Scientist: The binder covers a patch of loops, helices and strands on a NitT/TauT family transport system ATP-binding protein from Desulfobacterales.

The target is: MKPAVELIDVNMVFKKQEVLRNLNLTIPEGQRMAVTGPSGAGKSTILKIIAGLVTPSSGRVIRHTCKTGYVFQEPRLLPWNTALENVILPLIARGEKKKAARKAGMNCLADMGLSGFEHNYPSQLSGGMKQRVSIARALAIEPDLLLLDEPFTGLDPDLRDAICEHLEDALSKKATTVIHVTHDVGNMIHTADTLYTLAAPDTLRQLPLAG

The starting binder, 63 residues long, is: DEDEEAKKFIKELFKEVKKVIKKSDEKDKDKVIRRILNRLSRKYKFKKKPKLETLFDLLVIWF

Predicted complex (target, then binder):
């Protein structure tokens, strides 16, 4: 059976600080994984290594996926682009024609509850709306791997629940593999099927799911 | 026109990254992107230029 991602004996040292030690992790295709643990435990580093943003100090990363979506804790929207122009950038990067990319981007924004805001600039959007744009951007390419790096941190519970509902609806009936990193299990996506905790650099432990 | 300069920057950045990535070995992708990003960032001047690290991360994810 082919996994979506494999981390094999992965180690990571930043400025003489061991962030990950002997990390072994296999993520099956279609798994909806959450990873929790204290701030600074290396959760974001795991995502960055999987995404190819960071090269591990040693070990191997094997990616069997083709299209990666990444939602950063900060939305990282380009301020001179409208919401729609931000959402379509990954499609343009992958060679989609502009007309088709705009149509897909309009649909993604509508799925995130942002109909009517497509032509607004980031300075005209609330923090929660900017995060919805960032999520729409990640979903626009129809990823087979979606990486969520503290996507709901700093949002009040009602706003988080609304955004999470939109995200989960967009992912319904899809086989997208999801890895959601959060320091607070209350911010975990509701469709997560596995939960791990990263308590120390060498300790990734599966936890039972509540309820 | 600050917004127009920024849009020209992004347009040229995407065009150059696409051309070179199609001809490059996959394991050199991040080096290619960083080289192009650094060069074009010196060519274009506008106030709202995001941190190069932020743009680099986005480009690596997207391309």
């Amino acid at each position: 059976m082919k996994p979506a991602v494999e981390l094999i004996d992965v180690n990571m040292v930043f400025k003489k600080q061991e962030v990950l030690r002997n990390l072994n992790l296999t993520i099956p295709e279609g798994q909806r994984m959450a990873v929790t643990g204290p701030s600074g435990a290396g959760k974001s580093t795991i995502l960055k290594i999987i995404a190819g943003l960071v090269t591990p100090s040693s070990g191997r990363v094997i990616r069997h996926t083709c299209k990666t979506g990444y939602v950063f804790q900060e939305p990282r929207l380009l301020p001179w682009n409208t919401a729609l122009e931000n959402v379509i950038l990954p499609l343009i990067a992958r060679g989609e024609k502009k007309k088709a990319a705009r149509k897909a981007g309009m649909n993604c924004l509508a799925d995130m509850g942002l109909s009517g805001f497509e032509h607004n600039y980031p300075s005209q959007l609330s923090g929660g709306m900017k995060q919805r744009v960032s999520i729409a951007r990640a979903l626009a390419i129809e990823p087979d791997l979606l990486l969520l790096d503290e996507p709901f941190t700093g949002l009040d519970p009602d706003l988080r629940d609304a955004i999470c509902e939109h995200l989960e609806d967009a992912l319904s009936k899809k086989a997208t593999t999801v890895i959601h990193v959060t320091h607070d299990v209350g911010n975990m996506i509701h469709t997560a099927d596995t939960l791990y905790t990263l308590a120390a650099p060498d300790t990734l432990r599966q936890l039972p799911l509540a309820g | 026109d600050e917004d127009e300069e920024a849009k020209k920057f992004i347009k040229e950045l995407f065009k150059e990254v696409k051309k070179v990535i199609k001809k490059s070995d996959e394991k050199d992708k991040d080096k290619v992107i960083r080289r192009i990003l650094n060069r074009l960032s010196r060519k274009y001047k506008f106030k709202k230029k995001p941190k190069l690290e932020t743009l680099f991360d986005l480009l690596v994810i997207w391309f």

How do they meet?

Colleague: The binder's first and third helices cover target residues from L53 and R76 across to W80 and A93. Nothing here is measured in a lab; structures and outcomes alike are computed. Each mutation is numbered on the binder, and each mutant is compared with the incumbent, the best design so far.

Scientist: True or false: D57E weakens predicted binding.

Colleague: False, it strengthens it, and the mutant becomes the incumbent. In the third helix, D57 touches target L53 and F72 and forms a salt bridge with R76. Glutamate gives up F72 but adds a bridge to target K48, probably thanks to its longer reach.

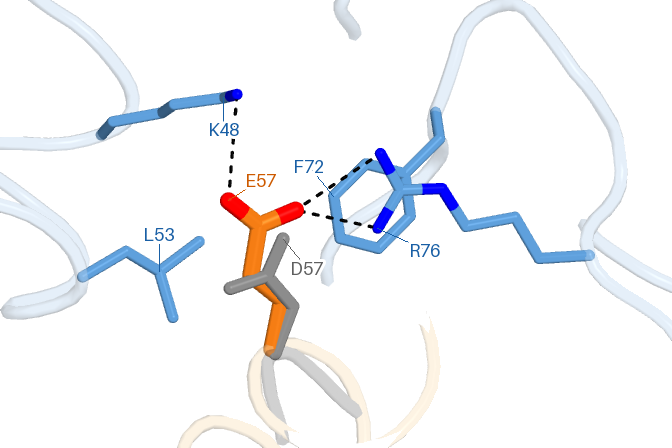
D57E near target K48, L53, F72 and R76, with the old side chain gray, the new one orange and target residues blue. Each close-up shows one of several predicted models, with close polar atoms joined by dashes; the discussion ignores those that don't recur across predictions.

Scientist: Your verdict on I10Y, K48L, I61L and F63H together: tighter, looser or the same?

Colleague: Far looser, as predicted. Position 10 loses target L78, and the binder's own position 48 lets go of target P79 and W80. L61 adds target F72, while H63 stays on A93. Thinner packing around W80 may be responsible, but no mutation is isolated.

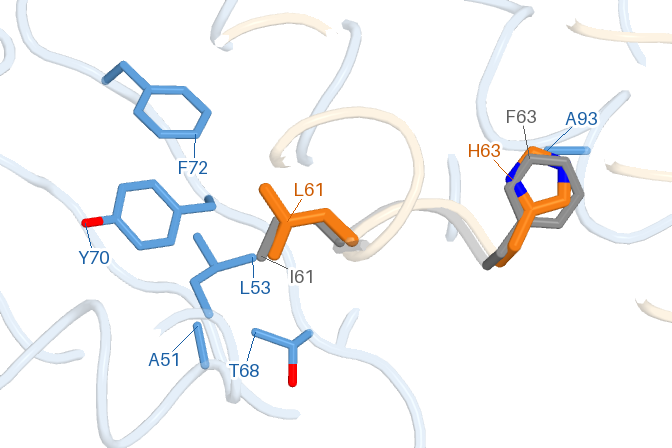
I61L and F63H beside target L53, Y70, F72 and A93.

Scientist: I wonder whether D30R makes a weaker binder.

Colleague: Not weaker, just equivalent in the prediction, so it isn't kept. D30, in the second helix, has no lasting target contact. Arginine hydrogen-bonds to target T55 and the L53 backbone, yet these additions bring no evident benefit.

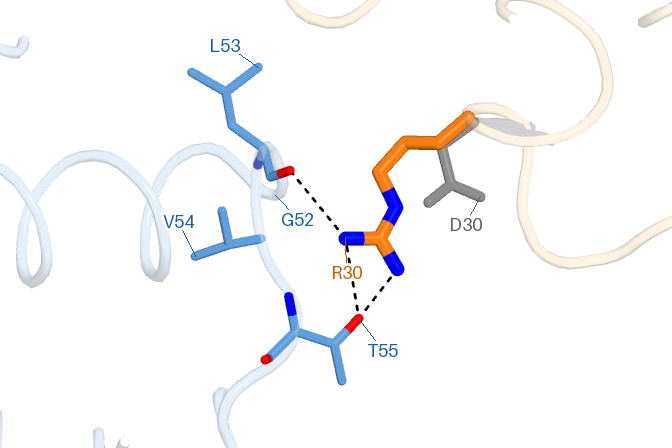
D30R beside target G52, L53, V54 and T55.

Scientist: With K18M, F46Y, P50I and I61F, does the binder become less sticky?

Colleague: Yes, it is predicted to be much less sticky. Methionine cannot make lysine's hydrogen bond to the target I92 backbone. F61 leaves target L53 and Y70 for G69, P90, R137 and A138, perhaps because its ring needs more room. Y46 and I50 still touch target W80.

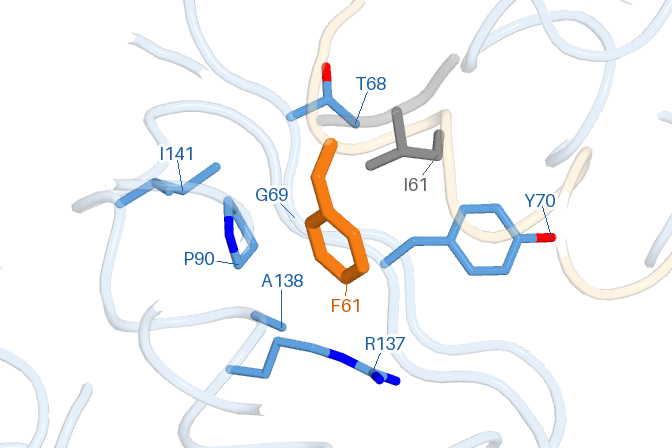
I61F among target G69, Y70, P90, R137 and A138.

Scientist: True or false: K18R weakens the binder.

Colleague: False; predicted binding barely shifts, and the incumbent stays. From the first helix, arginine donates a hydrogen bond to the target I92 backbone just as lysine does, though it loses the packing against A93.

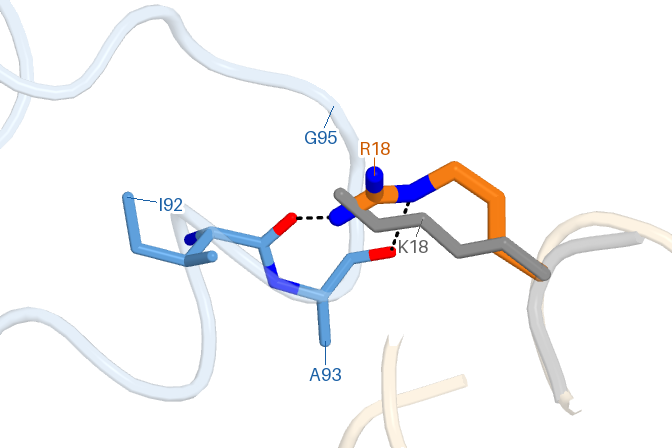
K18R near target I92, A93 and G95.

Scientist: Tighter, looser or the same for K18R, K51L, T54D and F63H?

Colleague: Tighter in the prediction, and all four carry forward. L51 covers target P79 and W80, where lysine made no stable contact. D54 adds a salt bridge to target R76, which threonine only touched. R18 hydrogen-bonds to the target backbone at I92 and A93, and H63 to that at A93. Binder E57 loses its bridge to target K48. K18R alone changes little, so the gain presumably needs at least one of the others.

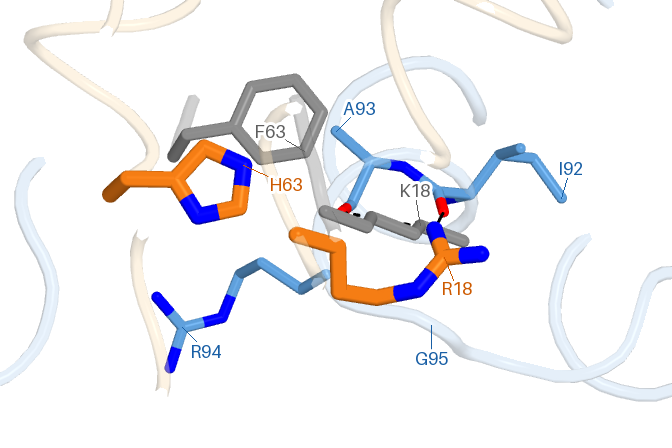
K18R and F63H along target I92, A93, R94 and G95.

Scientist: Would F46H, L55V, E57D and L58V make a weaker binder?

Colleague: Yes, far weaker by prediction. H46 leaves target W80. The three shortened side chains still reach target L78, R76 and R137 respectively, but the binder shifts, and its I10 loses both L78 and W80. Shorter residues may support the original placement poorly.

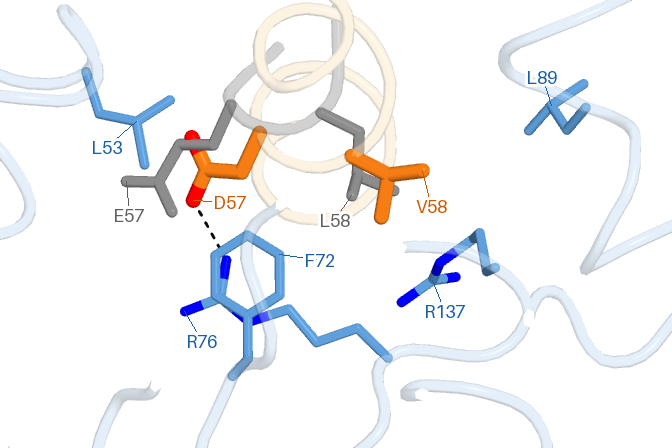
E57D and L58V near target F72, R76 and R137.

Scientist: Is the binder less sticky with K7P, F46V, E57K and L58I?

Colleague: Yes, expected to be much less so, with no reliable binding arrangement to inspect. In the incumbent, positions 7 and 46 touch target W80, 57 pairs with R76, and 58 touches R137. Proline could disrupt the first helix, and lysine could repel R76.

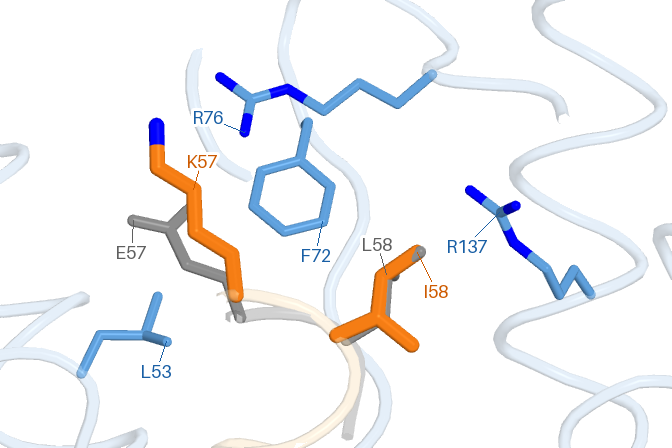
E57K and L58I with target L53, F72, R76 and R137.

Scientist: True or false: F14L makes binding weaker.

Colleague: False; modelled binding hardly moves, and F14 stays. Leucine keeps the first helix against target I92 and A93 while losing L89, and binder R18 loses one hydrogen bond. A smaller hydrophobic residue seems sufficient here.

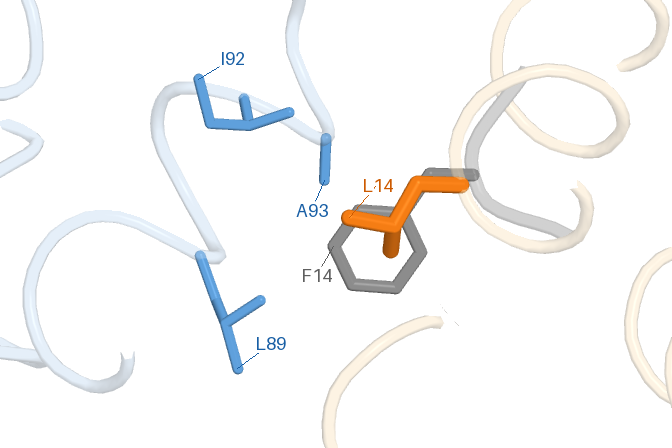
F14L against target L89, I92 and A93.

Scientist: What is the verdict on I61V?

Colleague: About the same predicted binding, so I61 remains. Valine, one carbon smaller, still rests against target L53, T68 and Y70. The lost contact with F72 appears dispensable.

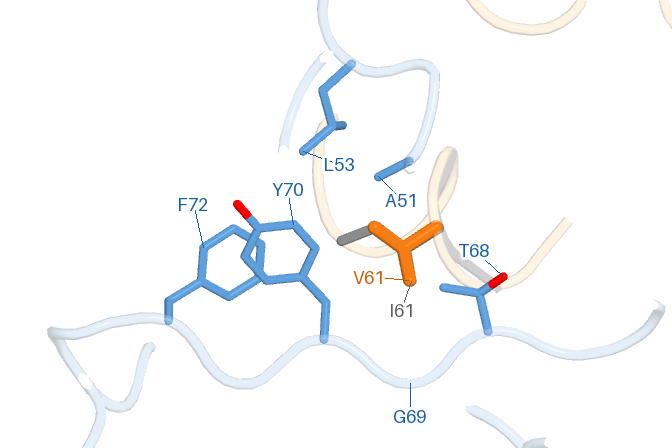
I61V among target L53, T68, Y70 and F72.

Scientist: I wonder whether A6L weakens binding.

Colleague: Yes, the prediction is a weaker binder. Both alanine and leucine touch target W80 from the first helix, but with leucine, binder F46 loses its own contact there. The larger side chain may crowd it out.

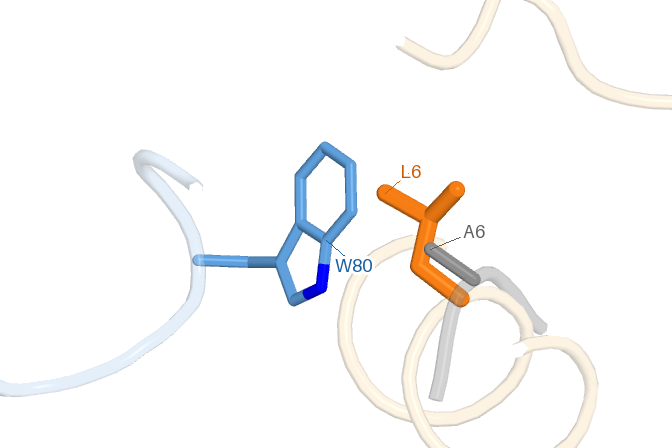
A6L next to target W80.

Scientist: Does L58M make the binder less sticky?

Colleague: No, about equally sticky as modelled, and it isn't adopted. Leucine lies against target R137, whereas methionine lies against F72. One packing contact apparently substitutes for the other.

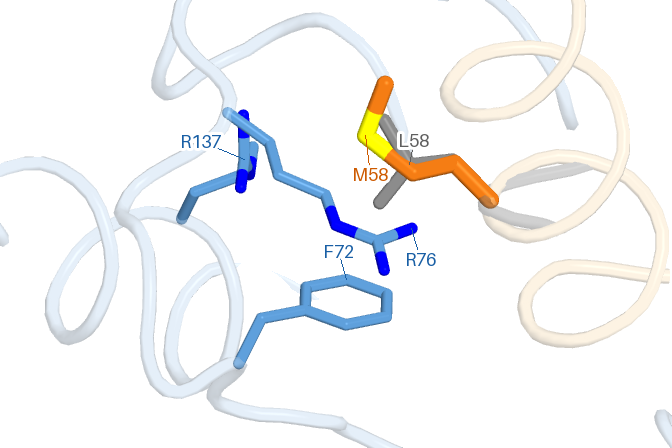
L58M near target F72, R76 and R137.

Scientist: True or false: F46Y, L51A, I61E and W62A weaken the binder.

Colleague: True, predicted binding falls steeply. Y46 and A51 only graze target W80. E61 brings a charge to a largely nonpolar site and retains only target Y70. A62 keeps a backbone hydrogen bond to target R94 but forfeits tryptophan's packing against L89, P90, A93 and R137. Any of these losses could contribute.

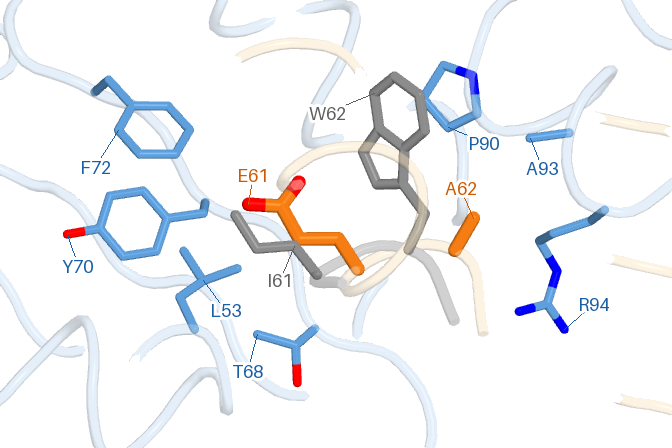
W62A and I61E near target Y70, F72, P90, A93 and R94.

Scientist: Tighter, looser or the same with K7Q, F46Y, L55A and E57K?

Colleague: Far looser by prediction, and no dependable pose emerges. The mutations alter two residues touching target W80, shorten the leucine on L78 and reverse the charge facing R76. Both E57K mutants behave this way, which suggests repulsion, although both also change positions 7 and 46.

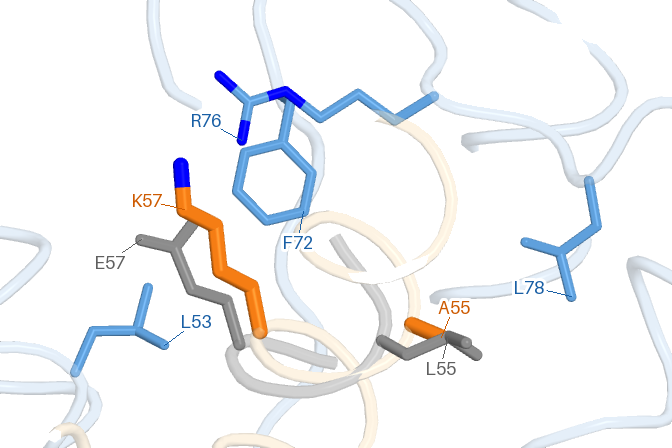
E57K and L55A with target L53, F72, R76 and L78.

Scientist: Would L51W, L59W, W62Y and H63W give a weaker binder?

Colleague: Yes, a much weaker one in the prediction. W51 keeps target W80 but loses P79, while W59 settles against A93. Y62 trades target L89, A93 and R137 for contacts around G69 and A138, and W63 lacks histidine's hydrogen bond to A93. The added bulk may spoil the fit.

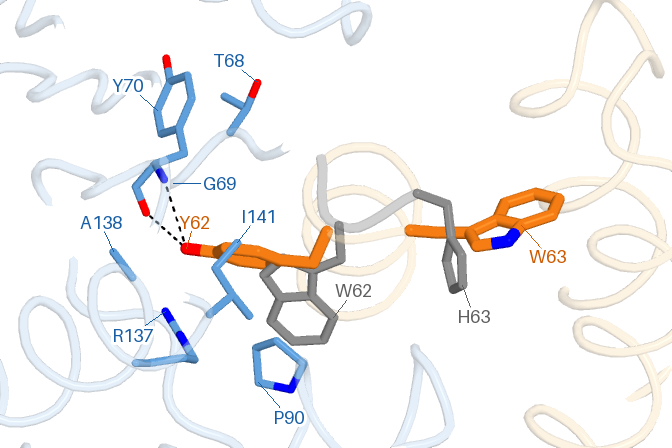
W62Y and H63W, with target G69, Y70, P90, R137 and A138.

Scientist: Does stickiness drop with F14I, R18Q, L51V and L58F?

Colleague: Yes, predicted stickiness drops sharply, and the binder is displaced. I14 loses target L89, and Q18 retains only the hydrogen bond to I92. F58 moves from target R137 to A51, L53, Y70 and F72. Binder positions 10, 46 and 51 all leave target W80, a loss that the new packing apparently cannot offset.

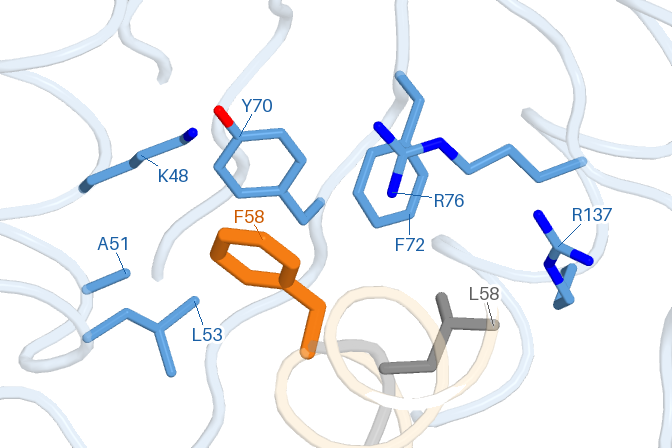
L58F among target A51, L53, Y70, F72 and R137.

Scientist: True or false: K7E, R18I, L58G and I61Q weaken binding.

Colleague: True, predicted binding is far weaker, with no trustworthy pose, so any explanation is inference. E7 reverses a charge beside target W80, and I18 cannot make arginine's hydrogen bonds. Glycine removes the side chain touching target R137 and may loosen the third helix, while Q61 puts a polar group where isoleucine met L53 and Y70.

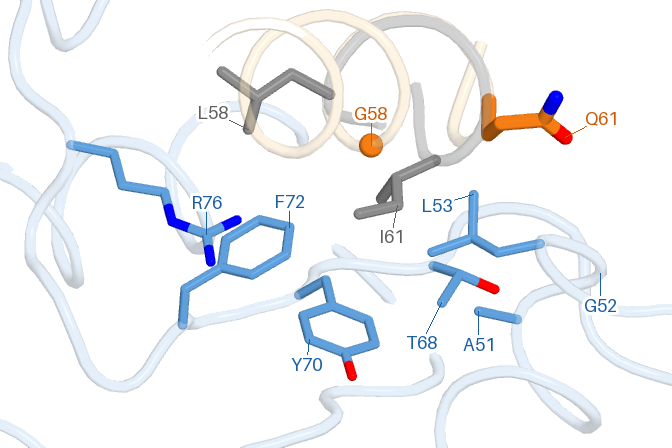
I61Q and L58G with target L53, T68, Y70 and F72.

Scientist: Which design comes out best overall?

Colleague: The one carrying K18R, K51L, T54D, D57E and F63H. It is predicted to bind better than the start, with a confidently modelled interface.

Its sequence is: DEDEEAKKFIKELFKEVRKVIKKSDEKDKDKVIRRILNRLSRKYKFKKKPLLEDLFELLVIWH

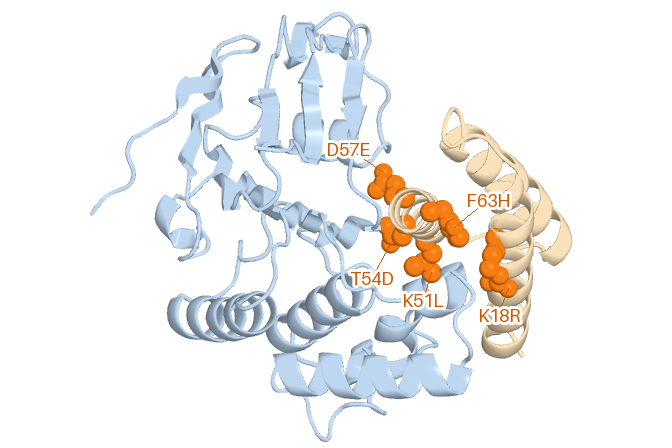
The final complex, with the target pale blue, the binder pale orange and side chains that differ from the start as orange spheres.

Scientist: What does this target want from a binder?

Colleague: The predictions favor a snug, mostly nonpolar surround for target L78, P79 and W80, supplied by binder I10, F46, L51 and L55, with a small residue at position 6. They favor acids facing target R76, at binder positions 54 and 57, with glutamate preferred at 57. Along the target backbone at I92 and A93, they favor hydrogen-bond donors such as binder R18 and H63.

Binder W62 spans target L89, P90 and R137, and the hydrophobic positions nearby allow modest variation: phenylalanine or leucine at 14, leucine or methionine at 58, and isoleucine or valine at 61.

The predictions argue against leucine at 6. Less certainly, since these changes come in groups, they disfavor lysine at 57, polar or aromatic residues at 61, and replacing F46 or W62.